An antibody Fv against a tautomerase family protein

The target is a tautomerase family protein from Alphaproteobacteria, and the sequence used here may be a single domain of it. The site is made mostly of loops. It gathers the N-terminus, a stretch carrying acidic residues, two prominent arginines and a group of aromatic side chains toward the C-terminus.

Target sequence: MPMVRIDHTRRDDPDFAGKASETVRSALETAFSVPREDFFQVVTAHEFGSGLFGPQRFLDIEHTQDLVFVQITCATGRSKEQKIALFQAISSGLAGETGMRPDDVIINLVENQRENWSFGRGEAPFA

Starting Fv: VH: QVQLKQSGPGLVQPSQSLSITCTVSGFSLTDYGIHWVRQSPGKGLEWLGLIWWAGKTHYSPAFISRLSISEDNSKSQVFFKMNSLQADDTAIYFCARDNDLDFRFHLDYWGQGTSVTVSS VL: DIVMTQSQKFMSTTVGDRVSITCKASQNIEYRLAWYQQKPGQSPKLLIYSAYFRHTGVPDRFTGSGSGTDFTLTISNMQSEDLADYFCQQWYRFDTLTFGGGTKLEIK

Structure prediction before any mutation:
Amino acid sequence: MPMVRIDHTRRDDPDFAGKASETVRSALETAFSVPREDFFQVVTAHEFGSGLFGPQRFLDIEHTQDLVFVQITCATGRSKEQKIALFQAISSGLAGETGMRPDDVIINLVENQRENWSFGRGEAPFA
Amino acid sequence: QVQLKQSGPGLVQPSQSLSITCTVSGFSLTDYGIHWVRQSPGKGLEWLGLIWWAGKTHYSPAFISRLSISEDNSKSQVFFKMNSLQADDTAIYFCARDNDLDFRFHLDYWGQGTSVTVSS
Amino acid sequence: DIVMTQSQKFMSTTVGDRVSITCKASQNIEYRLAWYQQKPGQSPKLLIYSAYFRHTGVPDRFTGSGSGTDFTLTISNMQSEDLADYFCQQWYRFDTLTFGGGTKLEIK
Repeated sequence: MPMVRIDHTRRDDPDFAGKASETVRSALETAFSVPREDFFQVVTAHEFGSGLFGPQRFLDIEHTQDLVFVQITCATGRSKEQKIALFQAISSGLAGETGMRPDDVIINLVENQRENWSFGRGEAPFA
Repeated sequence: QVQLKQSGPGLVQPSQSLSITCTVSGFSLTDYGIHWVRQSPGKGLEWLGLIWWAGKTHYSPAFISRLSISEDNSKSQVFFKMNSLQADDTAIYFCARDNDLDFRFHLDYWGQGTSVTVSS
Repeated sequence: DIVMTQSQKFMSTTVGDRVSITCKASQNIEYRLAWYQQKPGQSPKLLIYSAYFRHTGVPDRFTGSGSGTDFTLTISNMQSEDLADYFCQQWYRFDTLTFGGGTKLEIK
């Protein structure tokens, strides 16, 4: 059951946050076999240079001010192939749904152990 | 590749104990839970209990008074013991791995089964 | 306890048919349902998990649907190797798993 943060620069499209949210949700469903009901996301818009920053270039990839950071926390156990498929699905899905450059999509996946999860009442149901 | 291999006696006398060893390969017991399920003609599939990767056990209420599940992670083995067997405990006993990715508890790989007959 | 009911104990079918096997939960279990296939003398094999995801190696003619209390396993273009017992299983409570009584598919 992944947790997601999407931090993006502000867009003129009022539906941008919803498109980004649904893109990541669908990518988790197809690449990680996550049921759509397992939906835990925070989506936040920022002004570029005022709370959201990124390099103009990294590993021969040029970035613009239209950056999107996607951080996903999940349990350990996915393969390298599944992770690559997830990255590709998010990047191409955002490009397709919003028209943004896939080069501006930066993804970080954080894996942790089952005991590090609580879904309310301060309980660790899988520890 | 994932495998669960079971060993143990097939014929047990009434009131005696049943012991089955499930030896796993292709995965670590530190990462997956192991469930025990039995199957009989009259009762179908019955869940008996589980052991988690932290050694935590949960038992079906119907069996908790006579069931013990333990493990030896260094040998990749899970041990099933059930006491005070009676004729209606005649069944095929399975160990099965849960897929606990995103906390899902379907049983993706099963042992070959241990056929247990309790003679009257 | 969550009771899983498969109302059809037996179903007769022919190769090429579309077959639907139903499973009803005694309470809302969301998507937390799995389907298993079992052939005589063999262990159960996972077909569908989380109501609609196919397990690795399962042919695409097997599909799962439903949520809440009513679930269906559909086999399109039935093949002779699909003749087996089919069981549903809930995992809504991870420490009290229950199974349906099974549906046996037979050739007419």

All structures and binding outcomes on this page are model predictions, and none has been measured. Binder residues are marked VH or VL and are numbered sequentially along each chain, not by an antibody scheme. Residues without either mark belong to the target.

In the starting complex, CDR-H3 (including VH Asp100 to VH Phe105) reaches Met1, Arg78, Arg114 and the aromatics Trp117, Phe119 and Phe126. VH Trp52 and VH Trp53 lie against Phe126 and Arg114, respectively, while the light chain covers the stretch from Glu29 to Asp38. Each mutant is made from, and compared with, the reference: the best design so far, initially the starting Fv.

Mutant 1. Changing VH Phe105 to Leu, VL Tyr31 to Phe and VL Phe53 to His is predicted to be very damaging. In the reference, VH Phe105 touches Phe126, VL Tyr31 hydrogen bonds to Asp38, and VL Phe53 in CDR-L2 lies across Glu29, Ser33, Val34 and Pro35. The mutant gives up an aromatic ring and a hydroxyl, and puts a smaller, more polar ring on that last patch. The model cannot place it reliably, so the cost cannot be divided among the three mutations.

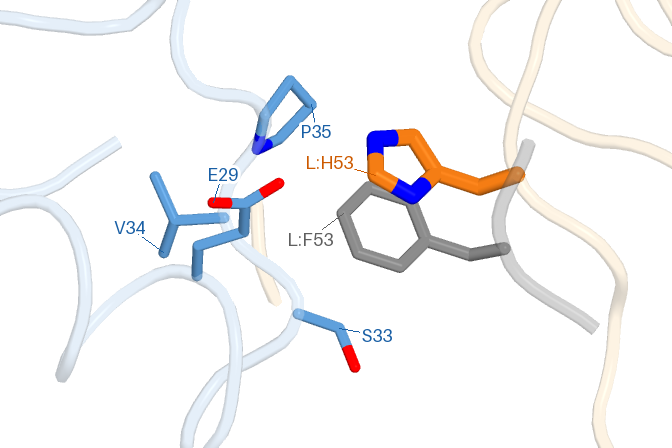
VL Phe53 to His beside Glu29, Ser33, Val34 and Pro35, with the old side chain in gray, the new one in orange and target residues in blue. The close-ups each come from a single predicted structure, whose polar contacts are dashed; some don't hold up in repeat predictions, and the text doesn't count them.

Mutant 2. VL Tyr49 to Phe is expected to help. This framework tyrosine both rests against Ser33 and hydrogen bonds to it, whereas phenylalanine keeps only the ring contact. Losing a bond does not itself explain a gain, though a partly buried hydroxyl may cost more in lost hydration than its bond returns. This mutant becomes the reference.

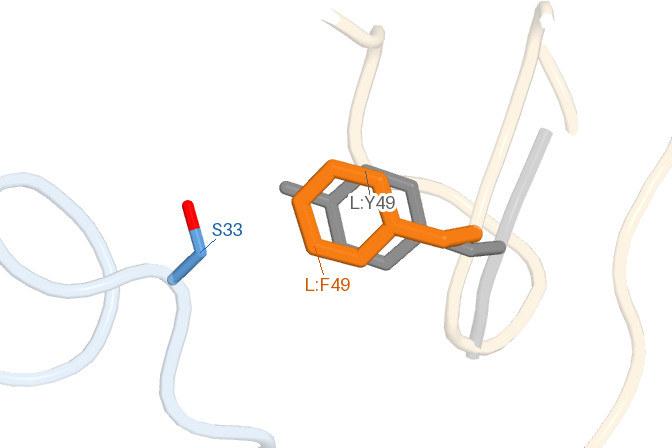
VL Tyr49 to Phe beside Ser33.

Mutant 3. With VH Leu101 to Ile, VH Asp102 to Glu and VH Arg104 to Tyr, all in CDR-H3, the modelled interaction gets stronger. VH Ile101 meets Gly77 and Arg78 as the leucine does. VH Glu102 retains the salt bridge to Arg78 and the hydrogen bond to the Met1 backbone, and with its extra methylene it also bonds to the Ala75 backbone and touches Pro2. VH Arg104 bonds to the Ser33 backbone but holds a positive charge near Arg78; tyrosine instead leans on Pro35 and hydrogen bonds to Asp38. Longer reach and relief of repulsion are both plausible causes, although neither is isolated. All three mutations are carried forward.

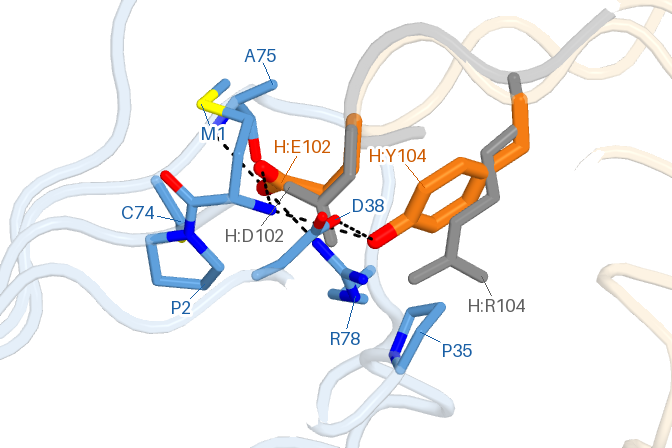
VH Asp102 to Glu and VH Arg104 to Tyr, with Met1, Pro2, Pro35, Asp38, Ala75 and Arg78.

Mutant 4. VL Phe53 to Trp makes binding much less likely, by the model. Phenylalanine here spans Glu29 and Ser33 through Pro35, and with tryptophan no dependable complex emerges. Since this is the only mutation, the position is clearly sensitive in the model. The larger indole may simply not fit between CDR-L2 and the target. The reference is unchanged.

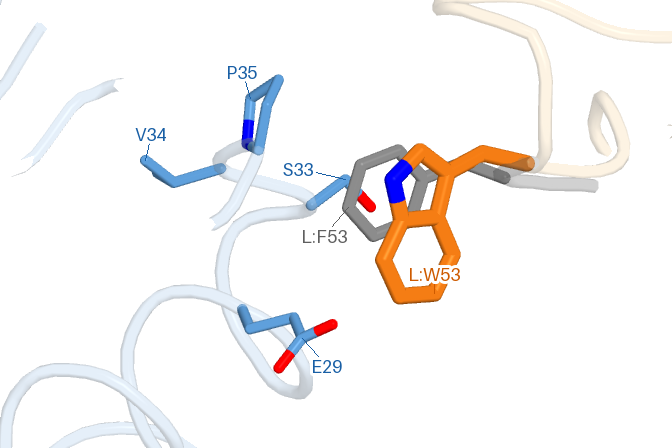
VL Phe53 to Trp near Glu29, Ser33, Val34 and Pro35.

Mutant 5. VH Asp100 to Leu is expected to reduce affinity. The aspartate forms a salt bridge with Arg114, while leucine can only lie against the arginine. Nearby, VH Ile101 loses Arg78, and VH Glu102 loses both Pro2 and its bond to the Met1 backbone. New contacts from VH Trp53 to Ala127 and from VH Phe103 to Ala75 do not compensate, and VL Glu30 comes close to the like-charged Glu37. The salt bridge seems to help position the whole loop, and the aspartate stays.

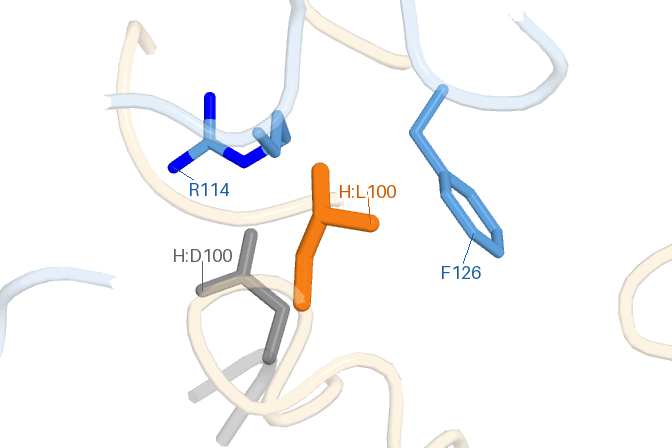
VH Asp100 to Leu, with Arg114 and Phe126.

Mutant 6. The combination of VH Ile101 to Glu, VL Glu30 to Thr and VL Phe49 to Leu is expected to hurt badly. In the reference, VH Ile101 touches Gly77 and Arg78, VL Phe49 touches Ser33, and VL Glu30 has no consistent partner. An acid near Arg78 might look attractive, but VH Glu102 already pairs with that arginine, and the mutant alters two nonpolar contacts at once. Its placement is too uncertain to show which change matters, and none is kept.

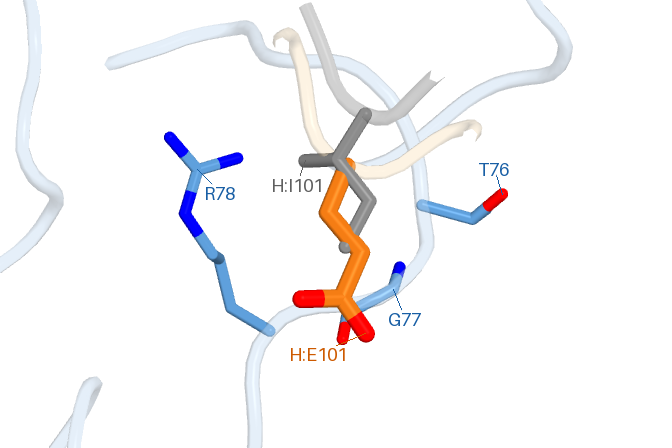
VH Ile101 to Glu next to Thr76, Gly77 and Arg78.

Mutant 7. When VH Glu102 is changed to Tyr, the modelled interaction gets weaker. Tyrosine still touches Arg78, but the salt bridge and the hydrogen bonds to the Met1 and Ala75 backbones are gone. VH Phe103 gains Ala75 and loses Phe119, and VH Lys56 no longer bonds to the Ala127 backbone. This spot appears to suit a carboxylate, which can balance a positive charge and accept several hydrogen bonds at once. The reference keeps its glutamate.

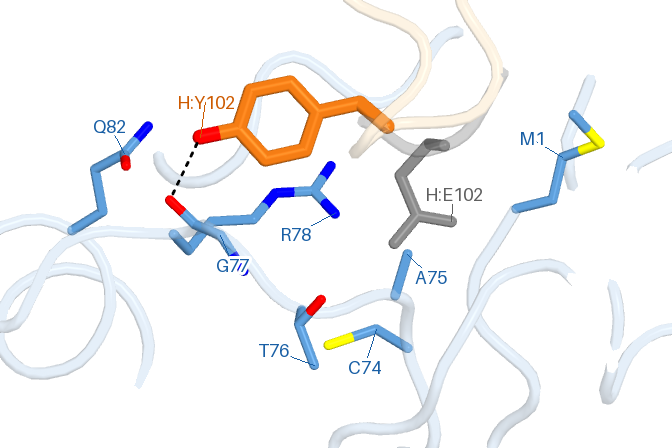
VH Glu102 to Tyr among Met1, Cys74, Ala75, Thr76, Gly77 and Arg78.

Mutant 8. Replacing three aromatics, VH Trp53 to Leu, VH Phe103 to Ile and VH Tyr104 to Met, is expected to reduce affinity sharply. In the reference, VH Phe103 sits among Met1, Arg114, Trp117, Phe119 and Phe126, VH Trp53 flanks Arg114, and VH Tyr104 links Pro35 and Asp38. The replacements are hydrophobic but offer neither flat ring faces nor a hydroxyl for Asp38. The model settles on no clear arrangement, which suggests that hydrophobicity alone is not enough for this group. The mutant is set aside.

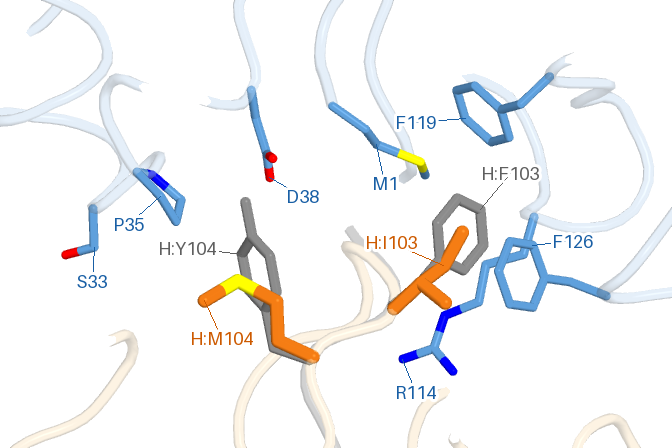
VH Phe103 to Ile and VH Tyr104 to Met, with Met1, Pro35, Asp38, Arg114, Phe119 and Phe126.

Mutant 9. A mutant carrying VH Ile101 to Val, VL Phe49 to Tyr and VL Phe53 to Lys is far less likely to bind, by the model, and yields no trustworthy complex. Valine shortens the side chain facing Gly77 and Arg78, and tyrosine reverses the gain of mutant 2. Lysine could in principle pair with Glu29, but it removes the ring covering Val34 and Pro35. The result fits the sensitivity of VL position 53 seen in mutant 4, without singling it out. The reference stands.

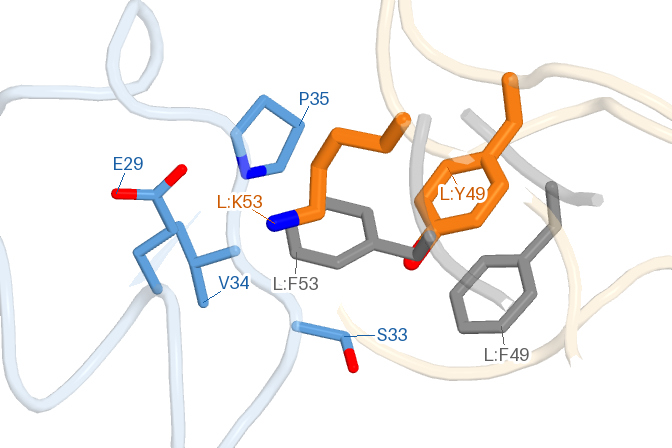
VL Phe53 to Lys and VL Phe49 to Tyr, facing Glu29, Ser33, Val34 and Pro35.

Mutant 10. Together, VH Ala54 to Asn and VL Glu30 to Gln are predicted to be advantageous. Neither original residue holds a steady contact, and the new ones only graze the target, VH Asn54 at Ala127 and VL Gln30 at Glu37. Elsewhere, VH Glu102 picks up Cys74, VH Tyr104 adds side-chain packing with Asp38, and VL Phe94 meets Phe126. Removing a negative charge near Glu37 may let the Fv sit closer, but the two mutations are not tested apart. Both enter the reference.

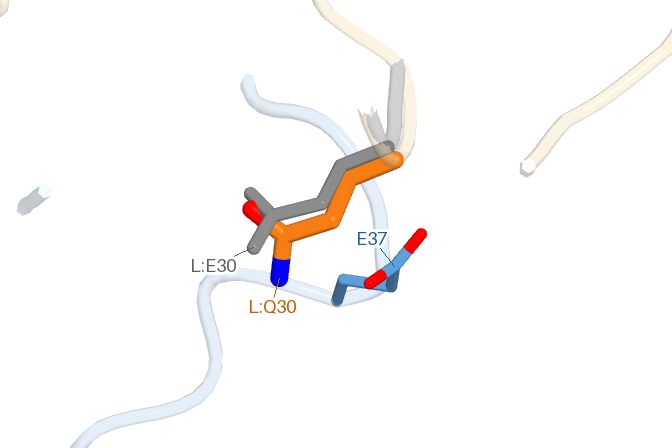
VL Glu30 to Gln near Glu37.

Mutant 11. VH Trp52 to Leu with VH Phe105 to Leu is expected to hurt. Both rings touch Phe126 in the reference, and neither leucine holds on to the target. VH Phe103 also loses Trp117 and Phe119, and VH Glu102 loses Cys74, against one new backbone hydrogen bond from VH Asp100 to Arg114. The rings around Phe126 may therefore support their neighbours as well as make their own contacts. Both are retained.

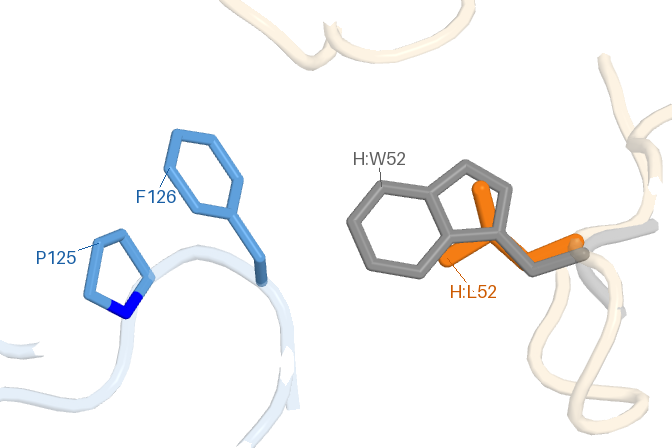
VH Trp52 to Leu beside Pro125 and Phe126.

Mutant 12. With VH Asp31 to Gln, VH Asp100 to Tyr and VH Tyr104 to Trp, the modelled interaction gets much weaker. VH Gln31 lacks the backbone hydrogen bond that the aspartate makes to Arg114. VH Tyr100 finds Thr76 and Gly77 and makes a backbone bond to Arg114, but forfeits the salt bridge. VH Tyr104, which in this reference bonds to Asp38 and the Met1 backbone and touches Val34 and Pro35, gives way to a tryptophan that reaches only Ser33. VH Glu102 also loses its packing with Cys74 and Ala75. The added bulk appears a poor exchange for well-placed polar bonds, and the reference remains.

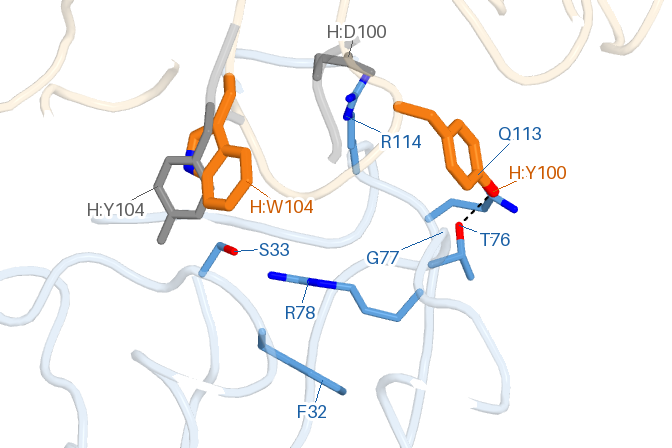
VH Tyr104 to Trp and VH Asp100 to Tyr, with Ser33, Thr76, Gly77, Arg78 and Arg114.

Mutant 13. VH Phe105 to Leu, VL Tyr31 to Phe and VL Phe94 to Ile are jointly predicted to be damaging. VH Leu105 again fails to keep hold of Phe126, although VL Ile94 still touches it. VL Phe31 preserves the ring contacts with Pro35, Glu37 and Asp38 but cannot hydrogen bond to Asp38. A hydroxyl paired with a carboxylate may be worth more than the one removed in mutant 2, though the changes around Phe126 could equally account for the decline. None is adopted.

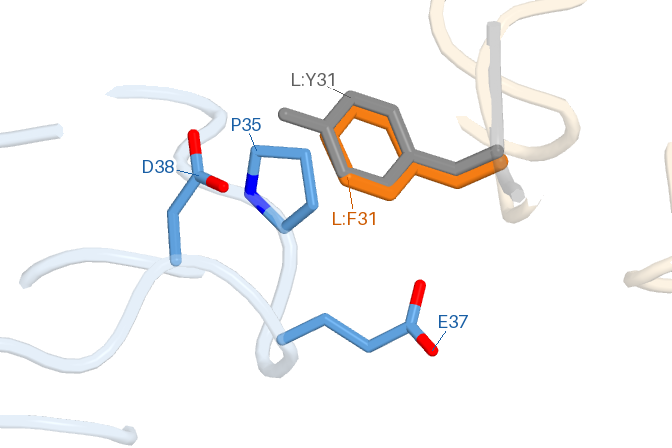
VL Tyr31 to Phe against Pro35, Glu37 and Asp38.

Mutant 14. Changing VH Glu102 to Ser, VH Phe103 to Arg and VH Phe105 to Ile is expected to hurt severely. Serine cannot form the salt bridge to Arg78, arginine brings a positive charge to a largely nonpolar pocket bordered by Arg114, and isoleucine removes a ring from Phe126. Any of these could contribute, and the model finds no convincing binding mode to distinguish them.

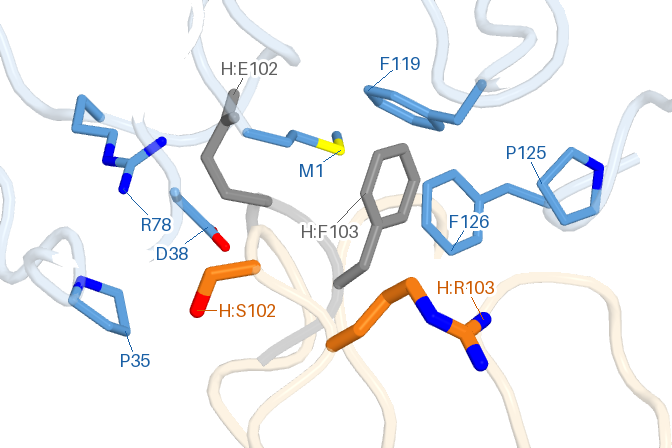
VH Glu102 to Ser and VH Phe103 to Arg, with Met1, Asp38, Arg78, Phe119 and Phe126.

The best design overall is mutant 10. It carries VH Ala54 to Asn, VH Leu101 to Ile, VH Asp102 to Glu, VH Arg104 to Tyr, VL Glu30 to Gln and VL Tyr49 to Phe. The model is confident in its interface and rates it far more likely to bind than the starting Fv.

Final Fv: VH: QVQLKQSGPGLVQPSQSLSITCTVSGFSLTDYGIHWVRQSPGKGLEWLGLIWWNGKTHYSPAFISRLSISEDNSKSQVFFKMNSLQADDTAIYFCARDNDIEFYFHLDYWGQGTSVTVSS VL: DIVMTQSQKFMSTTVGDRVSITCKASQNIQYRLAWYQQKPGQSPKLLIFSAYFRHTGVPDRFTGSGSGTDFTLTISNMQSEDLADYFCQQWYRFDTLTFGGGTKLEIK

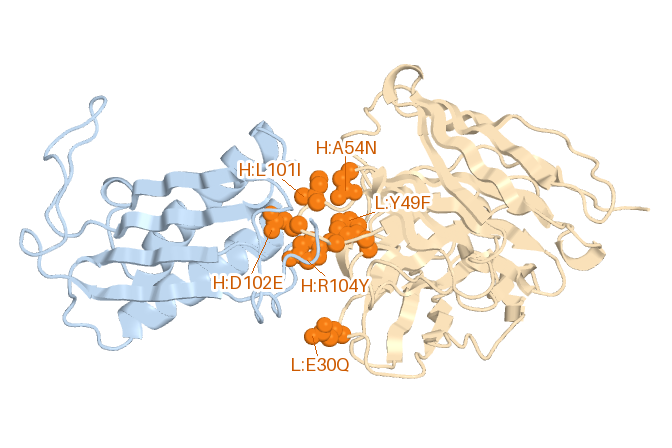
The whole final complex, with the target in pale blue, the binder in pale orange and the side chains that differ from the start as orange spheres.

For this target, the predictions favor a CDR-H3 that presents an acid to each arginine: VH Asp100 for Arg114, and VH Glu102 for Arg78 and the backbone of Met1 and Ala75. Single mutations support both. Between them, a branched nonpolar side chain at VH 101 covers Gly77. On the light chain, phenylalanine is preferred to tryptophan at VL 53, over Glu29 through Pro35, and to tyrosine at VL 49, beside Ser33.

Evidence from combined mutations also favors VH Phe103 in the pocket formed by Met1, Arg114, Trp117, Phe119 and Phe126, with VH Trp52, VH Trp53, VH Phe105 and VL Phe94 clustered around Phe126. It points to tyrosines at VH 104 and VL 31, whose rings cover Pro35 while they hydrogen bond to Asp38, and to a neutral residue at VL 30. The changes to avoid, by these predictions, are removing either CDR-H3 acid, trading the interface rings for aliphatic side chains, enlarging VL Phe53 and, more tentatively, placing like charges near Arg78 or Glu37.